Side-chain edits in a minibinder against a bacterial DUF309 protein

The site on this bacterial DUF309-containing protein poses a problem of mixed chemistry. Its mostly helical surface places aromatic and aliphatic side chains among charges of both signs, so a binder has to cover nonpolar groups while compensating for the water it strips from polar ones. All structures and binding outcomes described here come from computation, not from experiment.

Target sequence: MNEQKHAEFLEEFIECLNSKRYYDAHEALEHIWFPRRFEDSDEIRLLKGFINASVSFELEMKGREESSKKVWKNYIKYRQLLYKVDSPHLNMYHSIARYIDSVKI

Starting minibinder, 73 residues: MKVTKEQKKELFLTGDSIAEQVSKLIELFEKYGIDTDNDEVVALLENGPFLRFLINQAIDDAVEAHNEEQEEQ

Here is the predicted structure of the unmutated complex.
Amino acid sequence: MNEQKHAEFLEEFIECLNSKRYYDAHEALEHIWFPRRFEDSDEIRLLKGFINASVSFELEMKGREESSKKVWKNYIKYRQLLYKVDSPHLNMYHSIARYIDSVKI
Amino acid sequence: MKVTKEQKKELFLTGDSIAEQVSKLIELFEKYGIDTDNDEVVALLENGPFLRFLINQAIDDAVEAHNEEQEEQ
Repeated sequence: MNEQKHAEFLEEFIECLNSKRYYDAHEALEHIWFPRRFEDSDEIRLLKGFINASVSFELEMKGREESSKKVWKNYIKYRQLLYKVDSPHLNMYHSIARYIDSVKI
Repeated sequence: MKVTKEQKKELFLTGDSIAEQVSKLIELFEKYGIDTDNDEVVALLENGPFLRFLINQAIDDAVEAHNEEQEEQ
């Protein structure tokens, strides 16, 4: 996957979050994460963290609070990688994290 | 003993097969008009839309935790 396509999926994720389409948000990032899930990469783990956040929001909307809390803990765990990842997309990752955190408040 | 890269790939591929079979089961319930609203079916399948992601994540996290414990031995 080239860097432009990678950025397009990140933009799609942000758009879906803004529209509260949390299932679609998770699918956008799965296009990046799933083919690369075998990698030992902080960037791919960070993306897994963001997927957990969108899953958490969808489960909350469906009234599945216990399942939502479990995946939210995984977001909190992997969000810490934000300060370790070296990526041309780092600014987008910071924007995504800021948005996700604001939704929870 | 640590789980190797090849063993982890086997776990992931097996997990993918489980998710696929659950999706097929859901399709069969729909095809045959079986009501899936009962609490037992809902509890079994409630994470169905996210199942592939959740299985792969559980495998990844379980292997990481296991391998960290083996480093302490």

The starting binder meets the target mainly through its second helix. Binder F50 lies against target Y23, H26, V55 and E58, and binder F53 against target W33, K48, I51, N52 and V55. Salt bridges join binder E46 to target R64, binder R52 to target E30, and binder D60 and D61 to target K48. The first helix reaches target F34, R37 and F38. Each candidate is made from the current lead, initially this design, and compared with it. Edited positions always belong to the binder.

The first candidate, E to K at position 64, leaves predicted binding essentially unchanged. The glutamate, in the second helix, only grazes target K77 and Y78, and the lysine sits near the like charge of target R45. Tolerance of a charge reversal suggests a peripheral position. The edit is not kept.

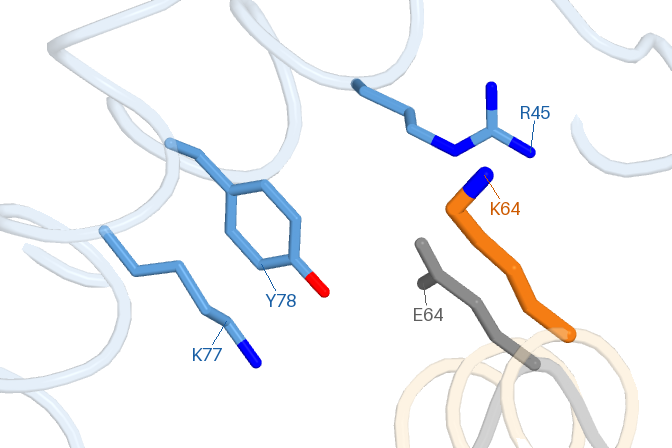
E to K at position 64, with the old side chain in gray, the new one in orange, and target R45, K77 and Y78 in blue. Each close-up shows one of several predicted models, with close polar atoms joined by dashes; the text counts only contacts that most of the models share.

With N to E at position 47, in the second helix, predicted affinity rises sharply. The asparagine merely brushes target L59, whereas the glutamate rests against target R64, forms a salt bridge with it and hydrogen-bonds to target S67. Neighboring binder E46 also gains contact with target K62. The longer, negatively charged side chain appears well matched to the arginine and the nearby hydroxyl. This candidate becomes the current lead.

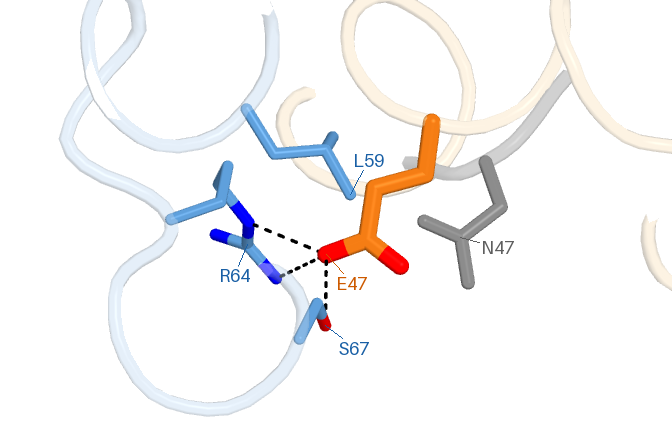
N to E at position 47, with target L59, R64 and S67.

Combining E to R at position 47 with F to D at position 50 gives a large predicted loss. No reliable bound arrangement emerges, so the new contacts are unknown. Arginine would face the like charge of target R64, and aspartate would replace a ring that covers target Y23, V55 and L59 with a charge that is costly to bury. Either could be responsible.

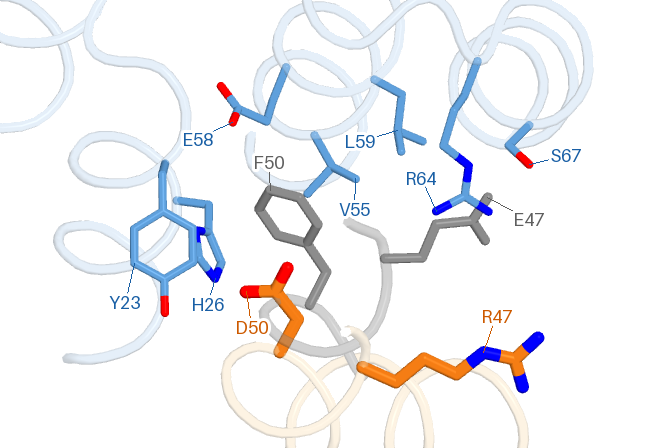
E to R at position 47 and F to D at position 50, with target Y23, H26, V55, E58, L59, R64 and S67.

The candidate with E to A at position 46 is a poorer predicted binder. The glutamate lies along target K62 and R64 and pairs with the arginine's charge, while alanine hardly reaches that residue. Added contact between binder N56 and target R37 apparently does not make up for the missing salt bridge and packing.

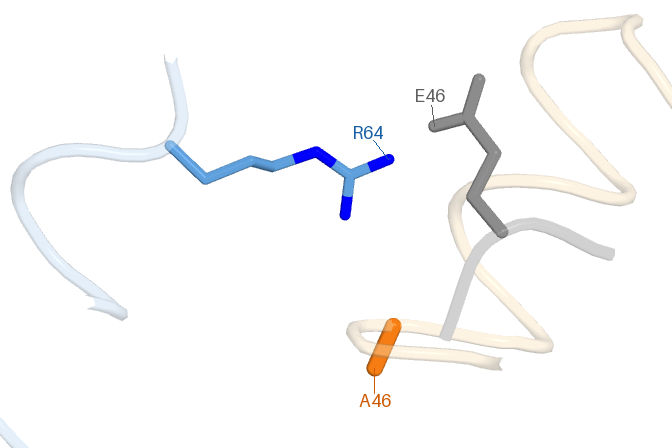
E to A at position 46 beside target R64, with the old binder overlaid on the new pose.

Predicted binding is reduced by A to Q at position 43 together with N to Q at position 56. Both second-helix edits add contact: binder Q43 settles against target R64, and binder Q56 leans on target R37 while keeping the asparagine's hydrogen bond to it and its contact with target W33. These contacts do not explain the loss.

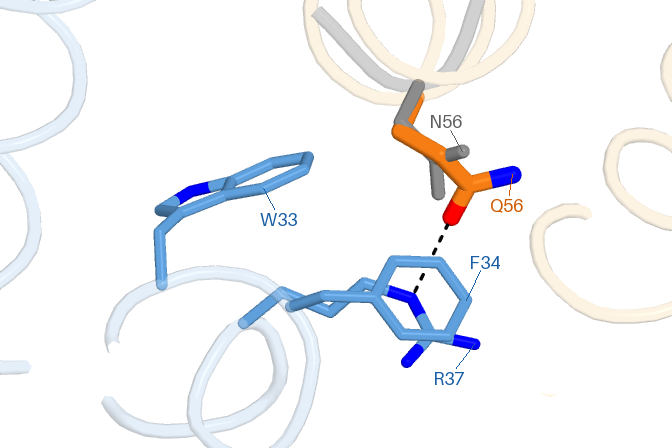
N to Q at position 56, with target W33, F34 and R37.

For F to L at position 50 with F to N at position 53, predicted affinity falls steeply. The complex cannot be modelled with confidence. In the current lead the phenylalanines cover the target's nonpolar surface, including Y23, W33, I51 and V55. A smaller leucine and a polar asparagine probably fill that space poorly, though their effects cannot be separated.

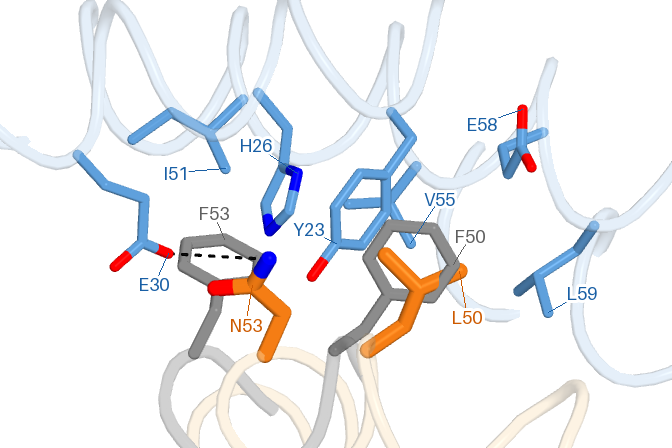
F to L at position 50 and F to N at position 53, with target Y23, H26, E30, I51, V55, E58 and L59.

E to W at position 47 brings a predicted loss. Tryptophan contacts target L59, S67 and V71, but gives up the salt bridge to target R64 and the hydrogen bond to target S67. Binder E46 and F50 also lose contact with target K62 and L59, respectively. Nonpolar bulk seems a poor substitute for charge pairing here.

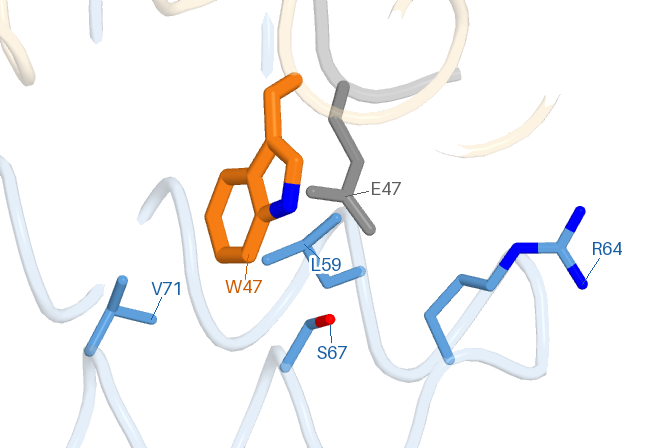
E to W at position 47, with target L59, R64, S67 and V71.

Pairing N to W at position 56 with Q to S at position 57 yields a poorer predicted binder. The tryptophan spreads over target W33, R37, I44 and K48 and hydrogen-bonds to the arginine's backbone. The serine makes a backbone hydrogen bond with target K48 but lacks the glutamine's hydrogen bond to target N52 and its contact with target N74. Binder D16 also loses its packing against target F34. These losses may outweigh the added surface, but neither edit is tested alone.

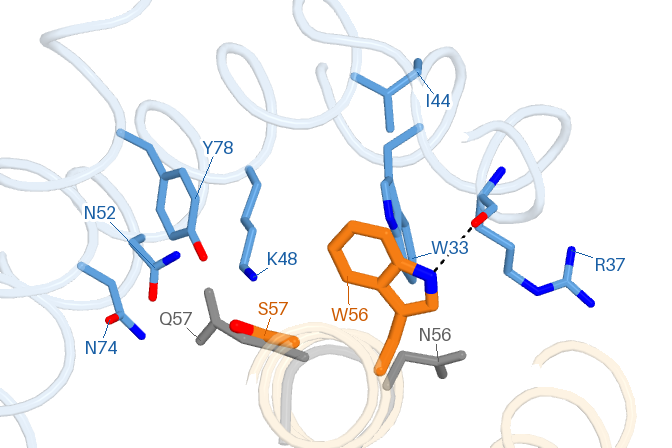
N to W at position 56 and Q to S at position 57, with target W33, R37, I44, K48, N52, N74 and Y78.

With Y to L at position 32 and D to E at position 61, predicted binding is improved. Position 32, in the first helix, has no persistent target contact with either side chain. At position 61, the aspartate's salt bridge to target K48 and hydrogen bond to target Y78 give way to glancing contacts with target N74, K77 and Y78. Binder Q57 also loses contact with target K48. The contacts do not account for the gain, and neither edit can be credited alone. Both are carried forward in the new current lead.

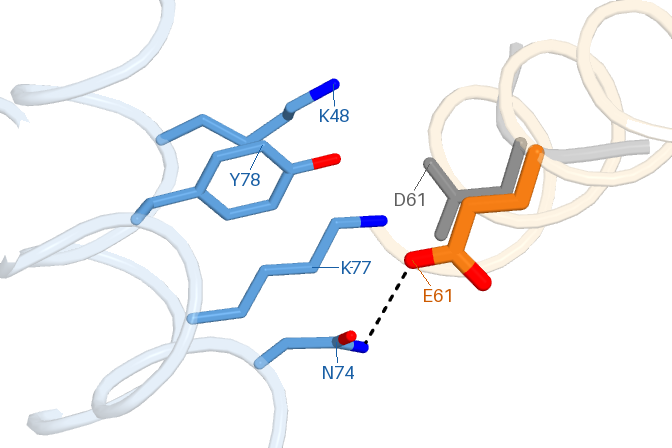
D to E at position 61, with target K48, N74, K77 and Y78.

E to W at position 46 makes a much poorer predicted binder. The tryptophan finds no lasting partner in place of target K62 and R64, and binder E47 no longer lies against the arginine. As with alanine, removing the acid appears to weaken the hold on target R64.

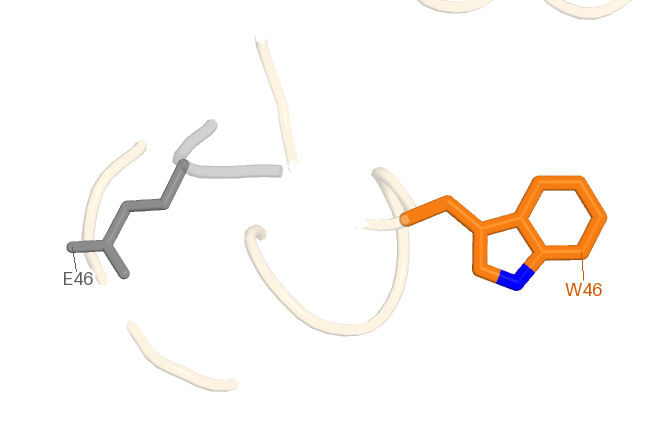
E to W at position 46, with the old binder overlaid on the new pose and no target residue near enough to draw.

Predicted affinity falls sharply when S to Y at position 23 accompanies E to A at position 46. Position 23, in the first helix, makes no stable target contact before or after. Alanine trades the salt bridge to target R64 for a backbone hydrogen bond, and binder E47 loses its packing there. Binder F53 gains contact with target V55, and binder E61 bonds to target K48 and Y78. The earlier alanine candidate implicates position 46, but the larger loss here may also reflect the tyrosine or the changed lead.

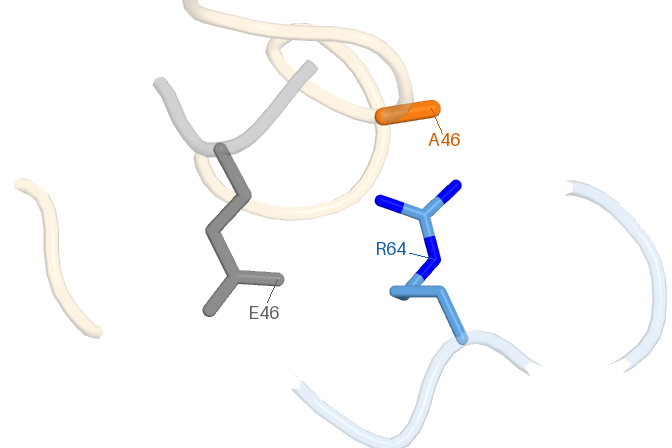
E to A at position 46 near target R64, with the old binder superimposed on the new pose.

A large predicted loss follows E to W at position 46 combined with Q to W at position 57. No dependable model of the complex results. The edits remove the acid paired with target R64 and the amide bonded to target N52. Tryptophan at position 46 is already very costly alone, so the contribution of position 57 is uncertain.

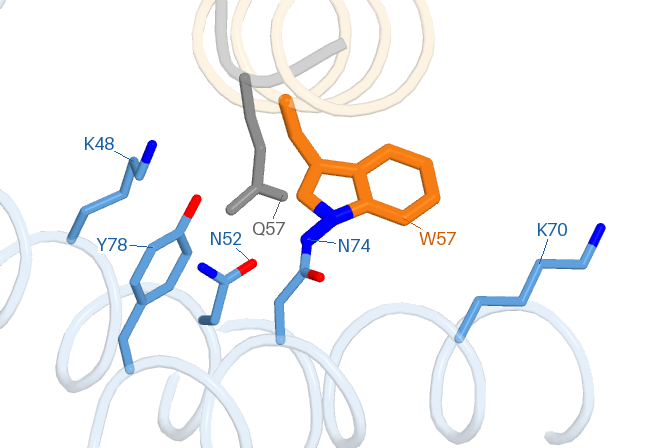
Q to W at position 57, with target K48, N52, K70, N74 and Y78.

After V to S at position 42, predicted binding is greatly reduced. The valine only skims target R64, and the serine has no consistent target contact. Meanwhile binder F53 gains contact with target V55, and binder E61 bonds to target K48 and Y78. The contacts leave the loss unexplained, although valine might help hold the binder's second helix in place.

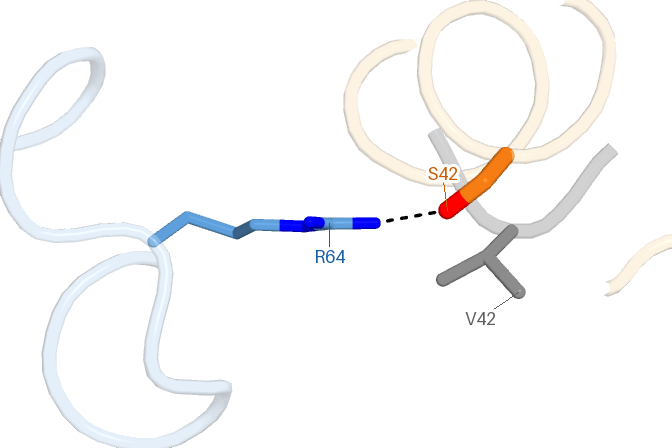
V to S at position 42, with target R64.

The candidate carrying D to N at position 16 and E to R at position 61 is a far poorer predicted binder. Its placement on the target is unresolved. Asparagine removes the first-helix charge that pairs with target R37, while arginine would bring a positive charge near target K77. Both are plausible causes, and neither is isolated.

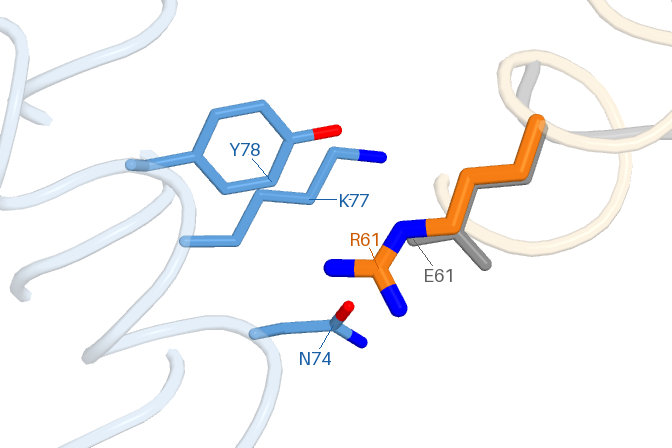
E to R at position 61 near target N74, K77 and Y78, with the candidate overlaid on the earlier design's pose.

With A to Y at position 43 and F to W at position 53, predicted affinity falls a long way. The modelling gives no trustworthy complex. Tryptophan may be too large for the space among target W33, K48, I51 and N52, or tyrosine may crowd target R64, which the alanine scarcely reaches.

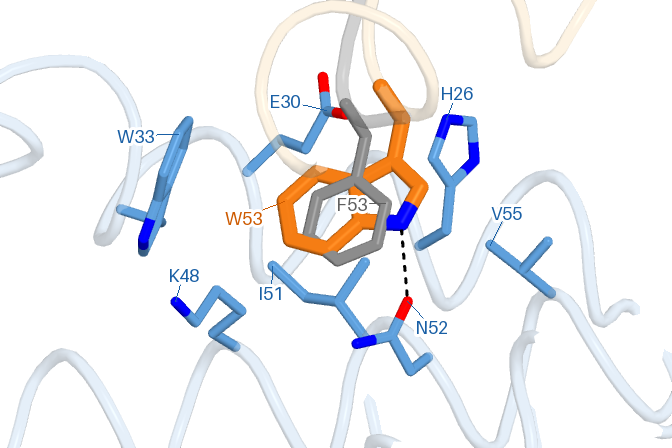
F to W at position 53, with target H26, E30, W33, K48, I51, N52 and V55.

F to M at position 53 with E to W at position 61 produces a large predicted loss. Methionine touches target N52 and V55 but loses the ring's contacts with target W33, K48 and I51. Tryptophan lies against target N74 and K77, hydrogen-bonding to the former, and binder Q57 and E64 gain bonds to target Y78 and K77, respectively. However, binder E46 loses its salt bridge to target R64, and binder P49 its contact with target Y23. The pattern suggests a shift along the interface that cannot be assigned to one edit.

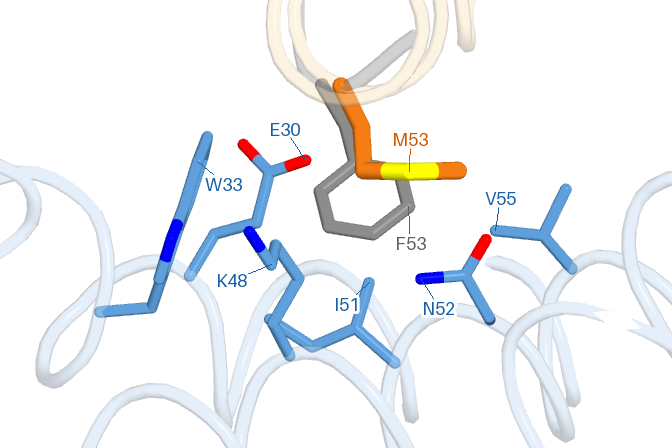
F to M at position 53, with target E30, W33, K48, I51, N52 and V55.

The best design overall carries Y to L at position 32, N to E at position 47 and D to E at position 61. It is a much better predicted binder than the starting design, and its interface is modelled with confidence.

Final sequence: MKVTKEQKKELFLTGDSIAEQVSKLIELFEKLGIDTDNDEVVALLEEGPFLRFLINQAIDEAVEAHNEEQEEQ

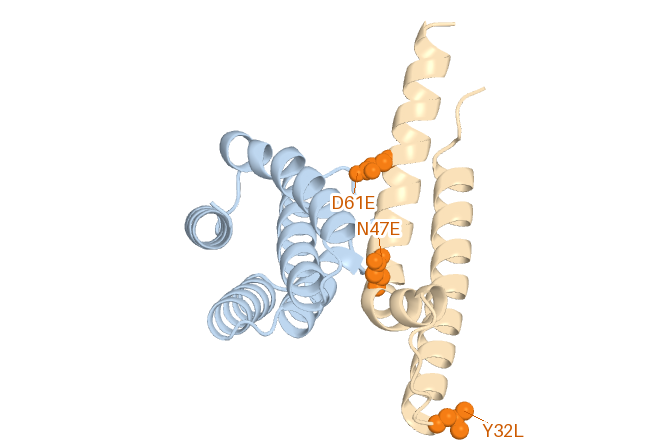
The final complex, with the target in pale blue, the binder in pale orange and the side chains that differ from the start as orange spheres.

The predictions favor glutamates at binder positions 46 and 47, both paired with target R64, and single edits support each. They also favor phenylalanines at positions 50 and 53 over the target's nonpolar surface, although that evidence comes from combined edits. Around these, the best design keeps binder D16, R52 and D60 opposite target R37, E30 and K48, and the amides of binder N56 and Q57 hydrogen-bonded to target R37 and N52. Binder V42 is preferred to serine, and binder L32 and E61 are favored as a pair, for reasons the contacts do not reveal. The predictions argue against removing either acid beside target R64, replacing the central phenylalanines, or trading matched polar interactions for bulk.